Designing a nanobody against Arabidopsis glycosyltransferase family protein 64 C3

One arginine on a target helix meets a tryptophan, a tyrosine and a glutamate from our starting nanobody, each on a different binding loop. It belongs to a largely basic patch on glycosyltransferase family protein 64 C3 from Arabidopsis thaliana. All structures here are computed models, and all outcomes are predictions drawn from them, with nothing measured.

The target sequence: DPDPCDATNQREFQKLRSDQITVLINGYSEYRIPLLQTIVASYSSSSIVSSILVLWGNPSTPDQLLDQLYQNLTQYSPGSASISLIQQSSSSLNARFLPRSSVDTRAVLICDDDVEIDQRSLEFAFSVWKSNPDRLVGTFVRSHGFDLQGKEWIYTVHPDKYSIVLTKFMMMKQDYLFEYSCKGGVEMEEMRMIVDQMRNCEDILMNFVAADRLRAGPIMVGAERVRDWGDARNEEVEERVRDVGLSSRRVEHRKRRGNCIREFHRVMGKMPLMYSYGKVVNSVGEQGLCRKAGKLVFCDRD

The starting nanobody: QVQLQESGGGLVQPGGSLRLSCAASGFTFSDYWMSWVRQAPGEGREWVSAISGSGGYTYYADSVKGRFTIARDNVKNTLYLLMDSLKSDDTAVYYCARELYYDSSGEGYFDYWGQGTQVTVSS

Predicted starting complex, target first:
């Protein structure tokens, strides 16, 4: 049970693999195991994925089920990526960002067990990250804002800017695991305790860490195909489908995350989050459609 | 084994008050967010209120804000809902539920539920 903050877990950037990524994916719900298996299989088939660590956070899961899950993960994942199933020693959401000695790549991808991005888009995100290795890169974004009426920071969505990448798909430099988990003294300790008290907001805190260090916002990348299974999954599980006034839970969710932003601002004494604008997409020729000779074609094709 | 047992429901006139209790056992109560959820006859379940493990953060549905107060006693392992200014629309079975995990959609899971206690507001 090594100390994750031991200096031996902080490898020199230049000695880490530059051509591949490590995927860290959270799992909790036994109901989602088939989806988790599909996502792992998909990502494992990409040549840019060196390893996938499934971080299992449900302590009540029977060992037999975990053994079967591990067997299925390795059997049905055809790529060369190594696959590990790690039963977490803590239910803390901060644990998803612990440094791990098995991570030997410059980049890590943090992701959830209910979102799938196609292979080409995964590879494109990595290309964008390689050009911007100090930035958080992801496909799902949100914003902080200042509510003038209430005179407080809030968690929101703006149509034309963003400042927060979600752990649904968050690619980042491995160093941020150390920055989040091992650095920052009493301020970071307090903020990690807030995450534990809220049982939420580890993604927002990571965005604070990155923004404060870099003094720049994250990068949104487009994906050709995004499957967000979370939005549709409630129909198949009675408790989840009927899991209570979904609109009021969404409002509560926004309020809880806004409270996290206010607490992190209070602890740090500043607002390090910065806005970014625009979305990077995988197409040089995507200028829009033009009608040429009666057909719709891209305007810049000849 | 996780157990949640509600009590304190009953019949009350509009404008009246009730205090619901939920006794928890089988887990470290102070580690978990807890919620009250209600279900009116023929309706789906409606989330009512939530409280953090320490009690330091509380949240309410708009329909009950200002009238209901959620509280917990971590020494007695008991969750409370103080209901004031009750209306006929508050008639429902009230459930105590343990929150476990938020997923990426922002929807929480309740992994354990109590049996419920009936609150009837009769004009």
């Amino acid at each position: 049970d090594p100390d994750p903050c031991d200096a031996t877990n902080q490898r020199e950037f230049q000695k880490l693999r530059s051509d591949q990524i490590t995927v860290l994916i959270n799992g909790y719900s036994e109901y989602r195991i088939p989806l988790l298996q599909t996502i792992v299989a998909s990502y494992s088939s990409s040549s840019i994925v060196s390893s996938i660590l499934v971080l299992w956070g449900n302590p009540s899961t029977p060992d037999q089920l975990l053994d079967q899950l591990y067997q299925n993960l390795t059997q049905y994942s055809p790529g060369s990526a190594s696959i590990s199933l790690i039963q977490q020693s803590s239910s803390s959401l901060n644990a998803r960002f612990l440094p791990r000695s098995s991570v030997d790549t410059r980049a890590v991808l943090i992701c959830d067990d209910d979102v799938e991005i196609d292979q080409r888009s995964l590879e494109f995100a990595f290309s964008v990250w390689k050009s911007n290795p100090d930035r958080l890169v992801g496909t799902f974004v949100r914003s902080h804002g200042f509510d003038l009426q209430g005179k407080e920071w809030i968690y929101t969505v703006h149509p034309d800017k963003y400042s927060i990448v979600l752990t649904k798909f968050m690619m980042m430099k491995q160093d941020y695991l150390f920055e989040y988990s091992c650095k920052g003294g009493v301020e970071m300790e307090e903020m990690r305790m807030i995450v534990d008290q809220m049982r939420n907001c580890e993604d927002i805190l990571m965005n604070f860490v990155a923004a404060d260090r870099l003094r720049a916002g994250p990068i949104m990348v487009g994906a050709e195909r995004v499957r967000d299974w979370g939005d549709a999954r409630n129909e198949e599980v009675e408790e989840r489908v009927r899991d209570v006034g979904l609109s009021s839970r969404r409002v509560e969710h926004r309020k809880r995350r806004g409270n996290c932003i206010r607490e992190f601002h209070r602890v740090m004494g500043k607002m390090p989050l910065m806005y970014s604008y625009g979305k990077v997409v995988n197409s040089v020729g995507e200028q829009g459609l033009c009608r040429k000779a009666g057909k719709l074609v891209f305007c810049d094709r000849d | 084994q996780v157990q949640l047992q509600e009590s304190g429901g009953g019949l009350v006139q509009p404008g009246g008050s009730l205090r619901l209790s939920c006794a928890a056992s089988g887990f470290t109560f102070s580690d978990y967010w807890m919620s009250w959820v209600r279900q009116a006859p023929g309706e789906g379940r409606e989330w009512v209120s939530a409280i953090s493990g320490s009690g330091g953060y509380t949240y309410y549905a708009d329909s009950v804000k200002g009238r209901f107060t959620i509280a917990r006693d971590n020494v007695k392992n008991t969750l409370y809902l103080l209901m004031d200014s009750l209306k006929s629309d508050d008639t429902a079975v009230y459930y105590c539920a343990r929150e476990l995990y938020y997923d990426s959609s922002g929807e929480g899971y309740f992994d354990y539920w109590g049996q419920g206690t009936q609150v009837t507001v009769s004009s």

The first trial, A50D/Y102F, is predicted to perform slightly worse than the starting design. In CDR2, Ala50 only grazes the target, whereas Asp50 forms salt bridges with its Arg249 and our opening arginine, Arg256, although it sits near the like-charged Glu252. In CDR3, Tyr102 has no steady partner, while Phe102 lies against that same helix. These added contacts do not explain the decline, and neither substitution is kept.

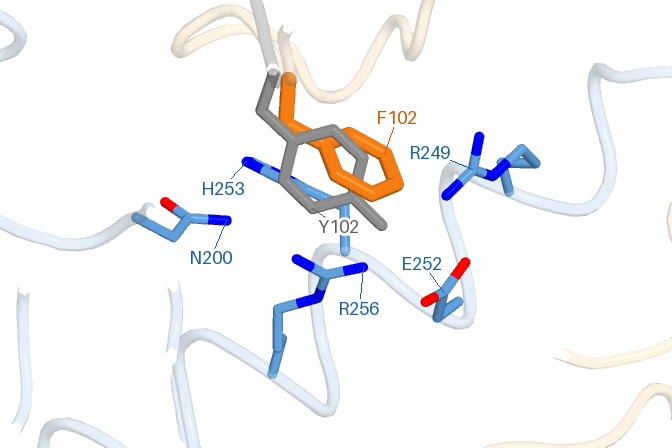
Y102F is shown with the old side chain in gray, the new in orange, and target residues including Arg249, Glu252, His253 and Arg256 in blue. These views use one predicted model apiece and draw its polar contacts as dashes; only those that persist from model to model count as bonds in the text.

With A50D/S104R, predicted binding improves. Asp50 makes the same salt bridges. In CDR3, Ser104 only brushes target Asp112, but the longer Arg104 pairs with target Glu202 and Asp203 and hydrogen-bonds to Thr167. That attraction may outweigh repulsion from the target's nearby Arg96 and Arg257, though neither substitution is tested alone. This becomes the running best.

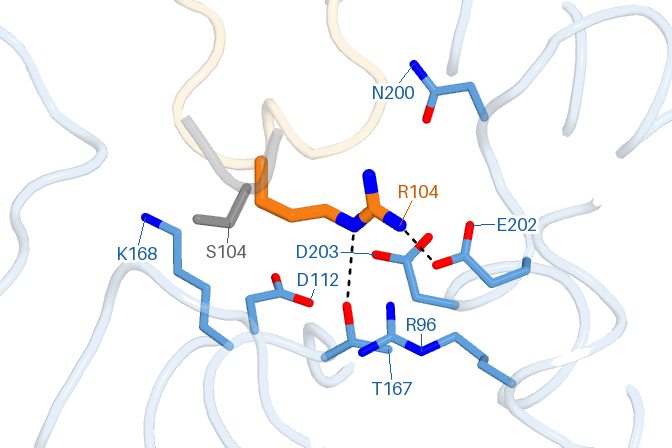
S104R is shown with target Asp112, Thr167, Glu202 and Asp203.

For R104S/G108P, the binding outlook is likely negative. Restoring Ser104 removes the arginine's salt bridges. Farther along CDR3, Gly108 shares a backbone hydrogen bond with target Leu246, whereas Pro108 leans on Arg249, and the nanobody shifts. Proline's rigidity may contribute, and we keep neither change.

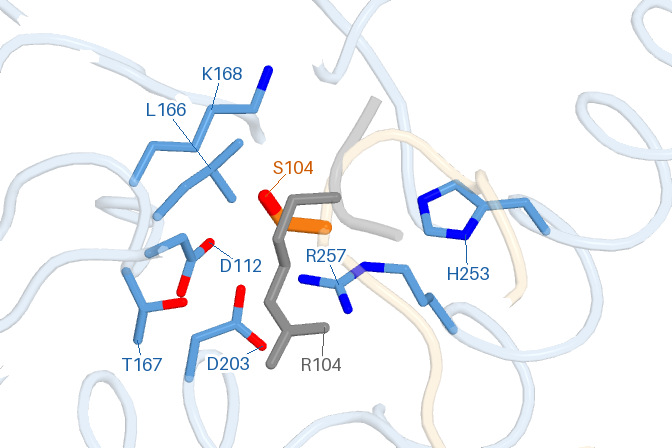
R104S is shown with target Leu166, Asp203 and His253.

R104S/E107Q is expected to leave the nanobody binding slightly less tightly. The arginine's bridges go again. In CDR3, Glu107 pairs with target Arg250, but neutral Gln107 cannot form that bridge and only skims the surface. Lost charge pairing is a plausible cost, and the running best stands.

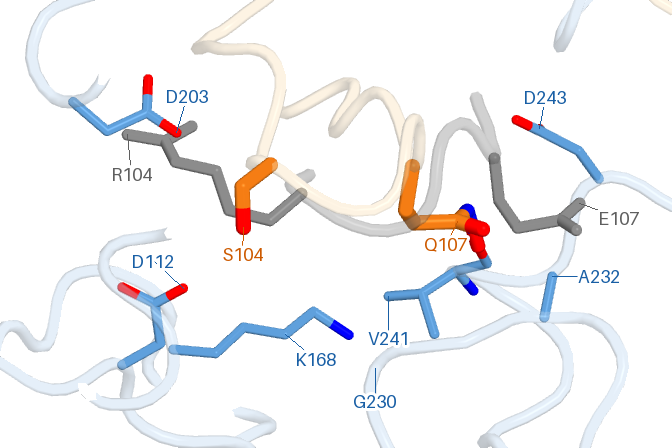
R104S/E107Q is shown with target Asp203, Ala232 and Asp243.

The L100G/R104S variant is modelled as a slightly better binder than the running best. In CDR3, Leu100 rests against target Tyr28 and Ser29. Gly100 leaves that spot almost empty, and the binder's Asp111 now hydrogen-bonds to Tyr28. Ser104 retains only a contact with target Lys168. Perhaps the room or flexibility that glycine gives repays the lost bridges. We carry forward A50D/L100G.

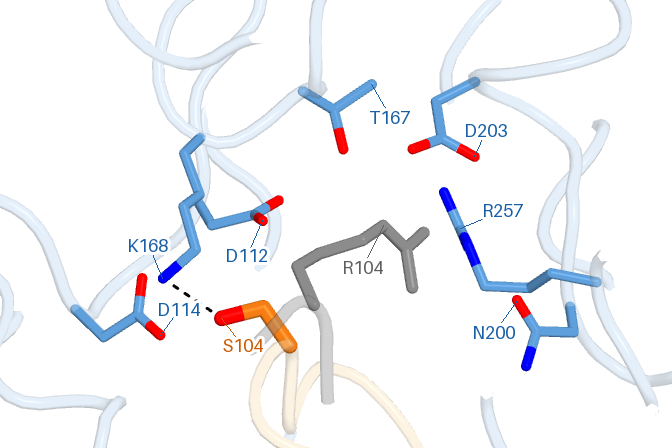
R104S is shown with target Thr167, Lys168 and Asp203.

Carrying G53Y/G100L, the modelled complex appears far less stable than the running best. Gly53 in CDR2 has no steady target contact, and Gly100 has very little. With both enlarged, the nanobody cannot be placed reliably, so contacts cannot explain the drop. Both glycines stay.

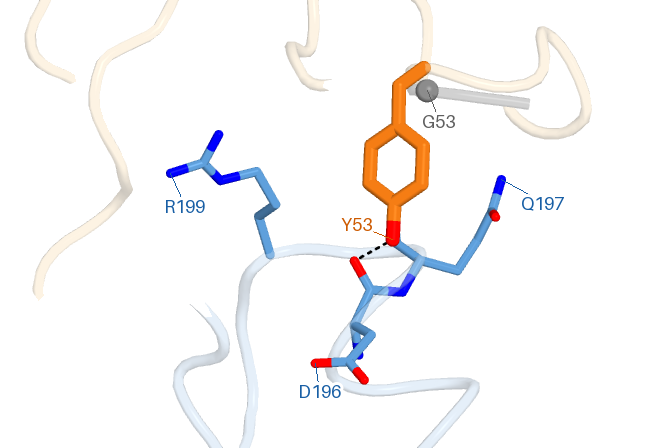
G53Y is shown with target Asp196, Gln197 and Arg199.

The G100L/E107Y form is predicted to perform worse than the running best. Leu100 returns to target Tyr28, while position 107 exchanges its salt bridge with target Arg250 for a ring against Asp243. That may be a poor trade on a basic surface, but the leucine could share the blame. The pair is dropped.

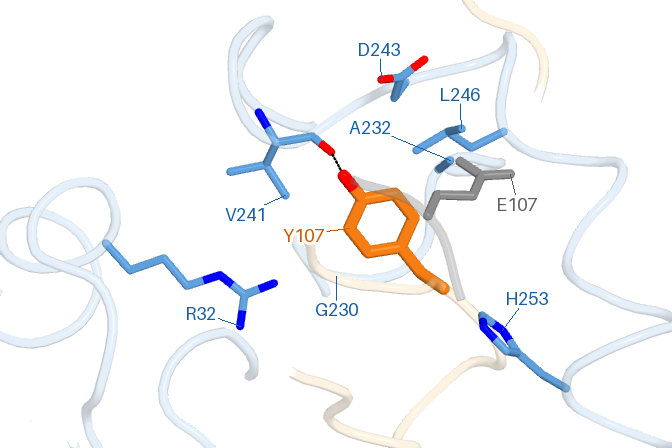
E107Y is shown with target Ala232, Val241 and Asp243.

With G100L/F110M, predicted binding suffers. In CDR3, Phe110 lies against target Arg249, whereas Met110 meets Val244. Leu100 again touches target Tyr28, and the binder's Asp111 loses its hydrogen bond there. Losing either that bond or the ring beside an arginine could matter, and the running best is unchanged.

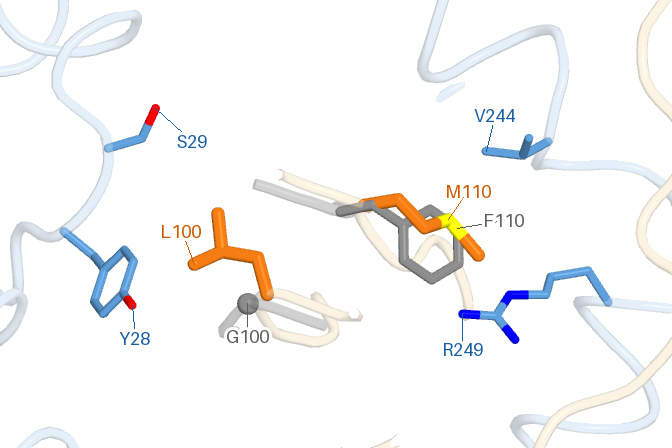
G100L/F110M is shown with target Tyr28, Ser29, Val244 and Arg249.

The computed outlook for G100L/G108A is negative. Ala108 reaches target Arg249 where glycine has no steady contact, but Leu100 hardly meets the target, the nanobody shifts, and its Asp111 again lets go of target Tyr28. This pair is also dropped. The recurring leucine looks suspect, although it never arrives alone.

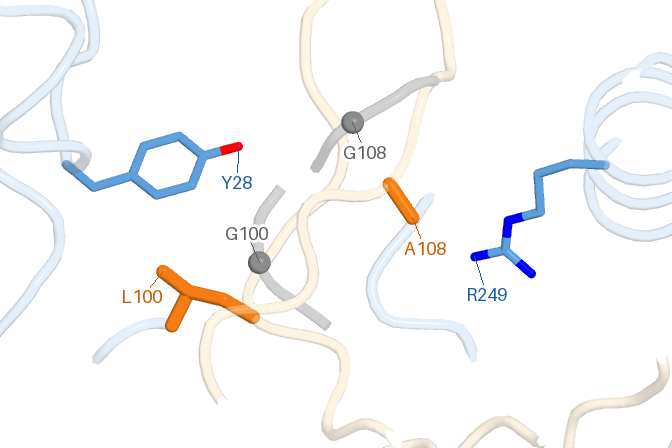
G100L/G108A is shown with target Tyr28 and Arg249.

Y59F/G106K is expected to leave the nanobody binding more tightly. In CDR2, Phe59 lacks the hydroxyl with which tyrosine can bond to target Asn259, but its ring stays against Lys255 and Arg256. In CDR3, Gly106 scarcely reaches the target. Lys106 forms a salt bridge with target Glu202 and backbone hydrogen bonds to Asn200 and His253, despite nearby Arg96.

The nanobody also resettles, and its Tyr57 gains a hydrogen bond to target Glu263. Like Arg104 earlier, the lysine suggests that target Glu202 welcomes a long, positive side chain, but the credit belongs to the pair. Both substitutions join the running best.

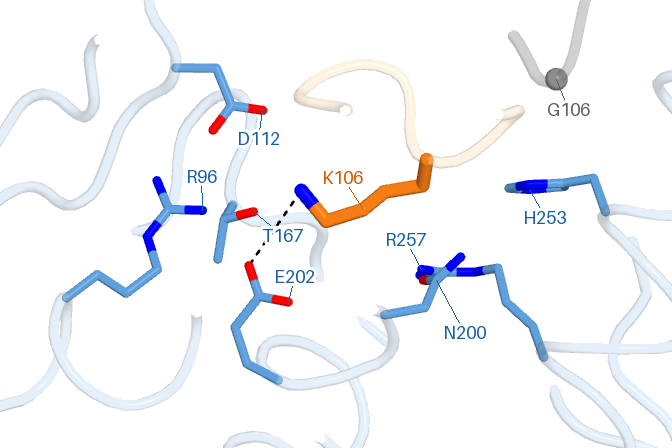
G106K is shown with target Asn200, Glu202 and His253, with the old binder laid onto the new pose.

The F59Y/G100T/K106G variant is modelled as a far worse binder than the running best. Tyr59 lies against target Glu252 and Arg256, Thr100 touches Tyr28, and Gly106 gives up the bridge to Glu202 as the nanobody moves. This amounts to the previous running best with threonine at 100, so undoing the last gain probably explains part of the loss. Nothing is kept.

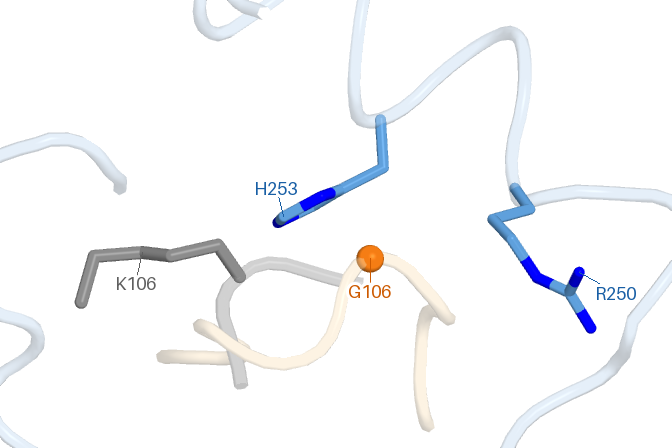
K106G is shown with target Arg250 and His253, with the old binder laid onto the new pose.

Carrying Y101H/S104H, the modelled complex appears about as stable as the running best. In CDR3, Tyr101 hydrogen-bonds to target Ser91, whereas His101 bonds to Arg199. Ser104 bonds to target Arg32, Asp113 and Asp114, whereas His104 bonds to Tyr31 and Arg32. One polar network seems to replace another, and the running best stays.

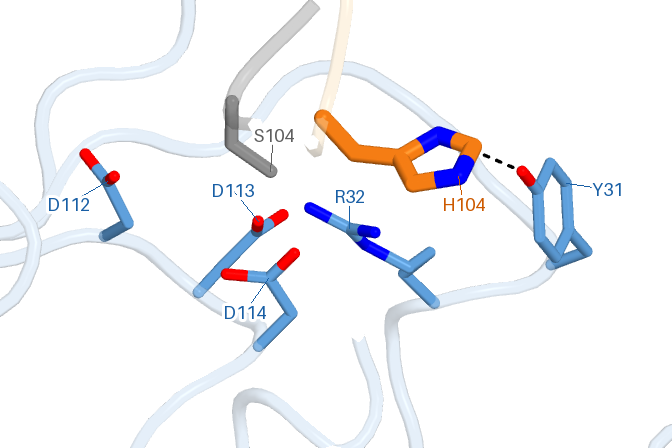
S104H is shown with target Tyr31, Arg32, Asp113 and Asp114.

The F59W/G100L/K106G form is predicted to perform far worse than the running best. Trp59 still covers target Lys255 and Arg256, and Leu100 adds contacts with target Tyr28 and Asn58. However, the lysine's salt bridge vanishes, the nanobody shifts, and its Tyr57 leaves target Glu263. Extra bulk apparently does not make up for those polar links, and all three substitutions are dropped.

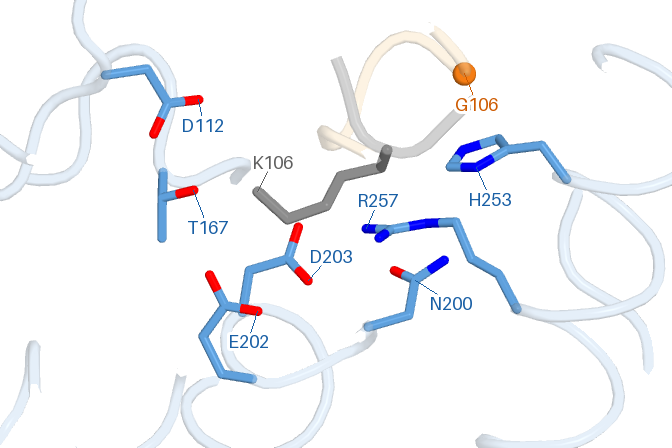
K106G is shown with target Asn200, Glu202, His253 and Arg257.

With D31Q, predicted binding is essentially unaffected. This CDR1 position bonds to target Arg199 through its backbone both before and after, which may be why the side chain matters little. Asp31 stays.

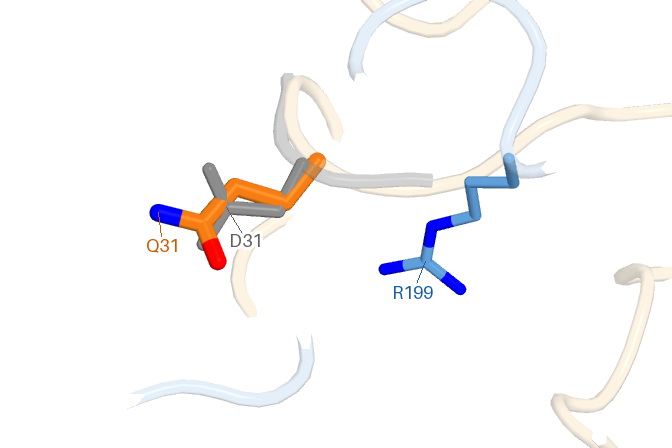
D31Q is shown with target Arg199.

The overall best is A50D/Y59F/L100G/G106K, predicted to bind far better than the start, with a confidently modelled interface.

Its sequence: QVQLQESGGGLVQPGGSLRLSCAASGFTFSDYWMSWVRQAPGEGREWVSDISGSGGYTFYADSVKGRFTIARDNVKNTLYLLMDSLKSDDTAVYYCAREGYYDSSKEGYFDYWGQGTQVTVSS

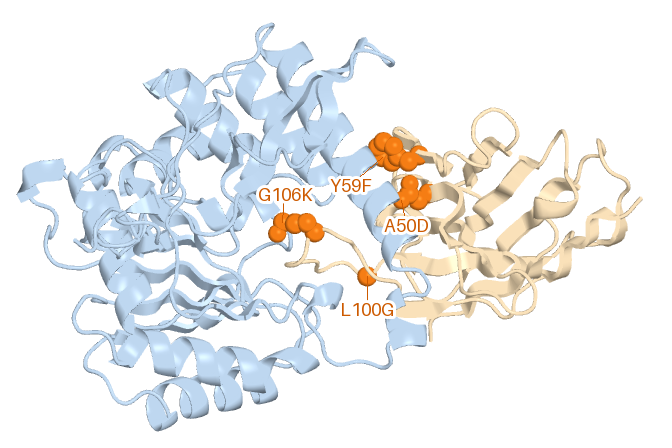
The whole final complex shows the target in pale blue, the binder in pale orange, and side chains that differ from the start as orange spheres.

So what does this target want? Around its Arg256, the predictions favor acidic side chains at binder positions 50 and 99, flanked by aromatic rings at 33 and 59, with Tyr57 bonding to target Glu263. They favor a long, positive CDR3 side chain reaching target Glu202, here Lys106. Binder positions 101 and 104 accept alternative hydrogen-bonding groups, and 31 works through its backbone.

The predictions also favor keeping glycine at binder positions 100, 53 and 108, along with Glu107 and Phe110, although all were changed only in combination. Above all, they argue against adding bulk at 100 while giving up the lysine's salt bridge.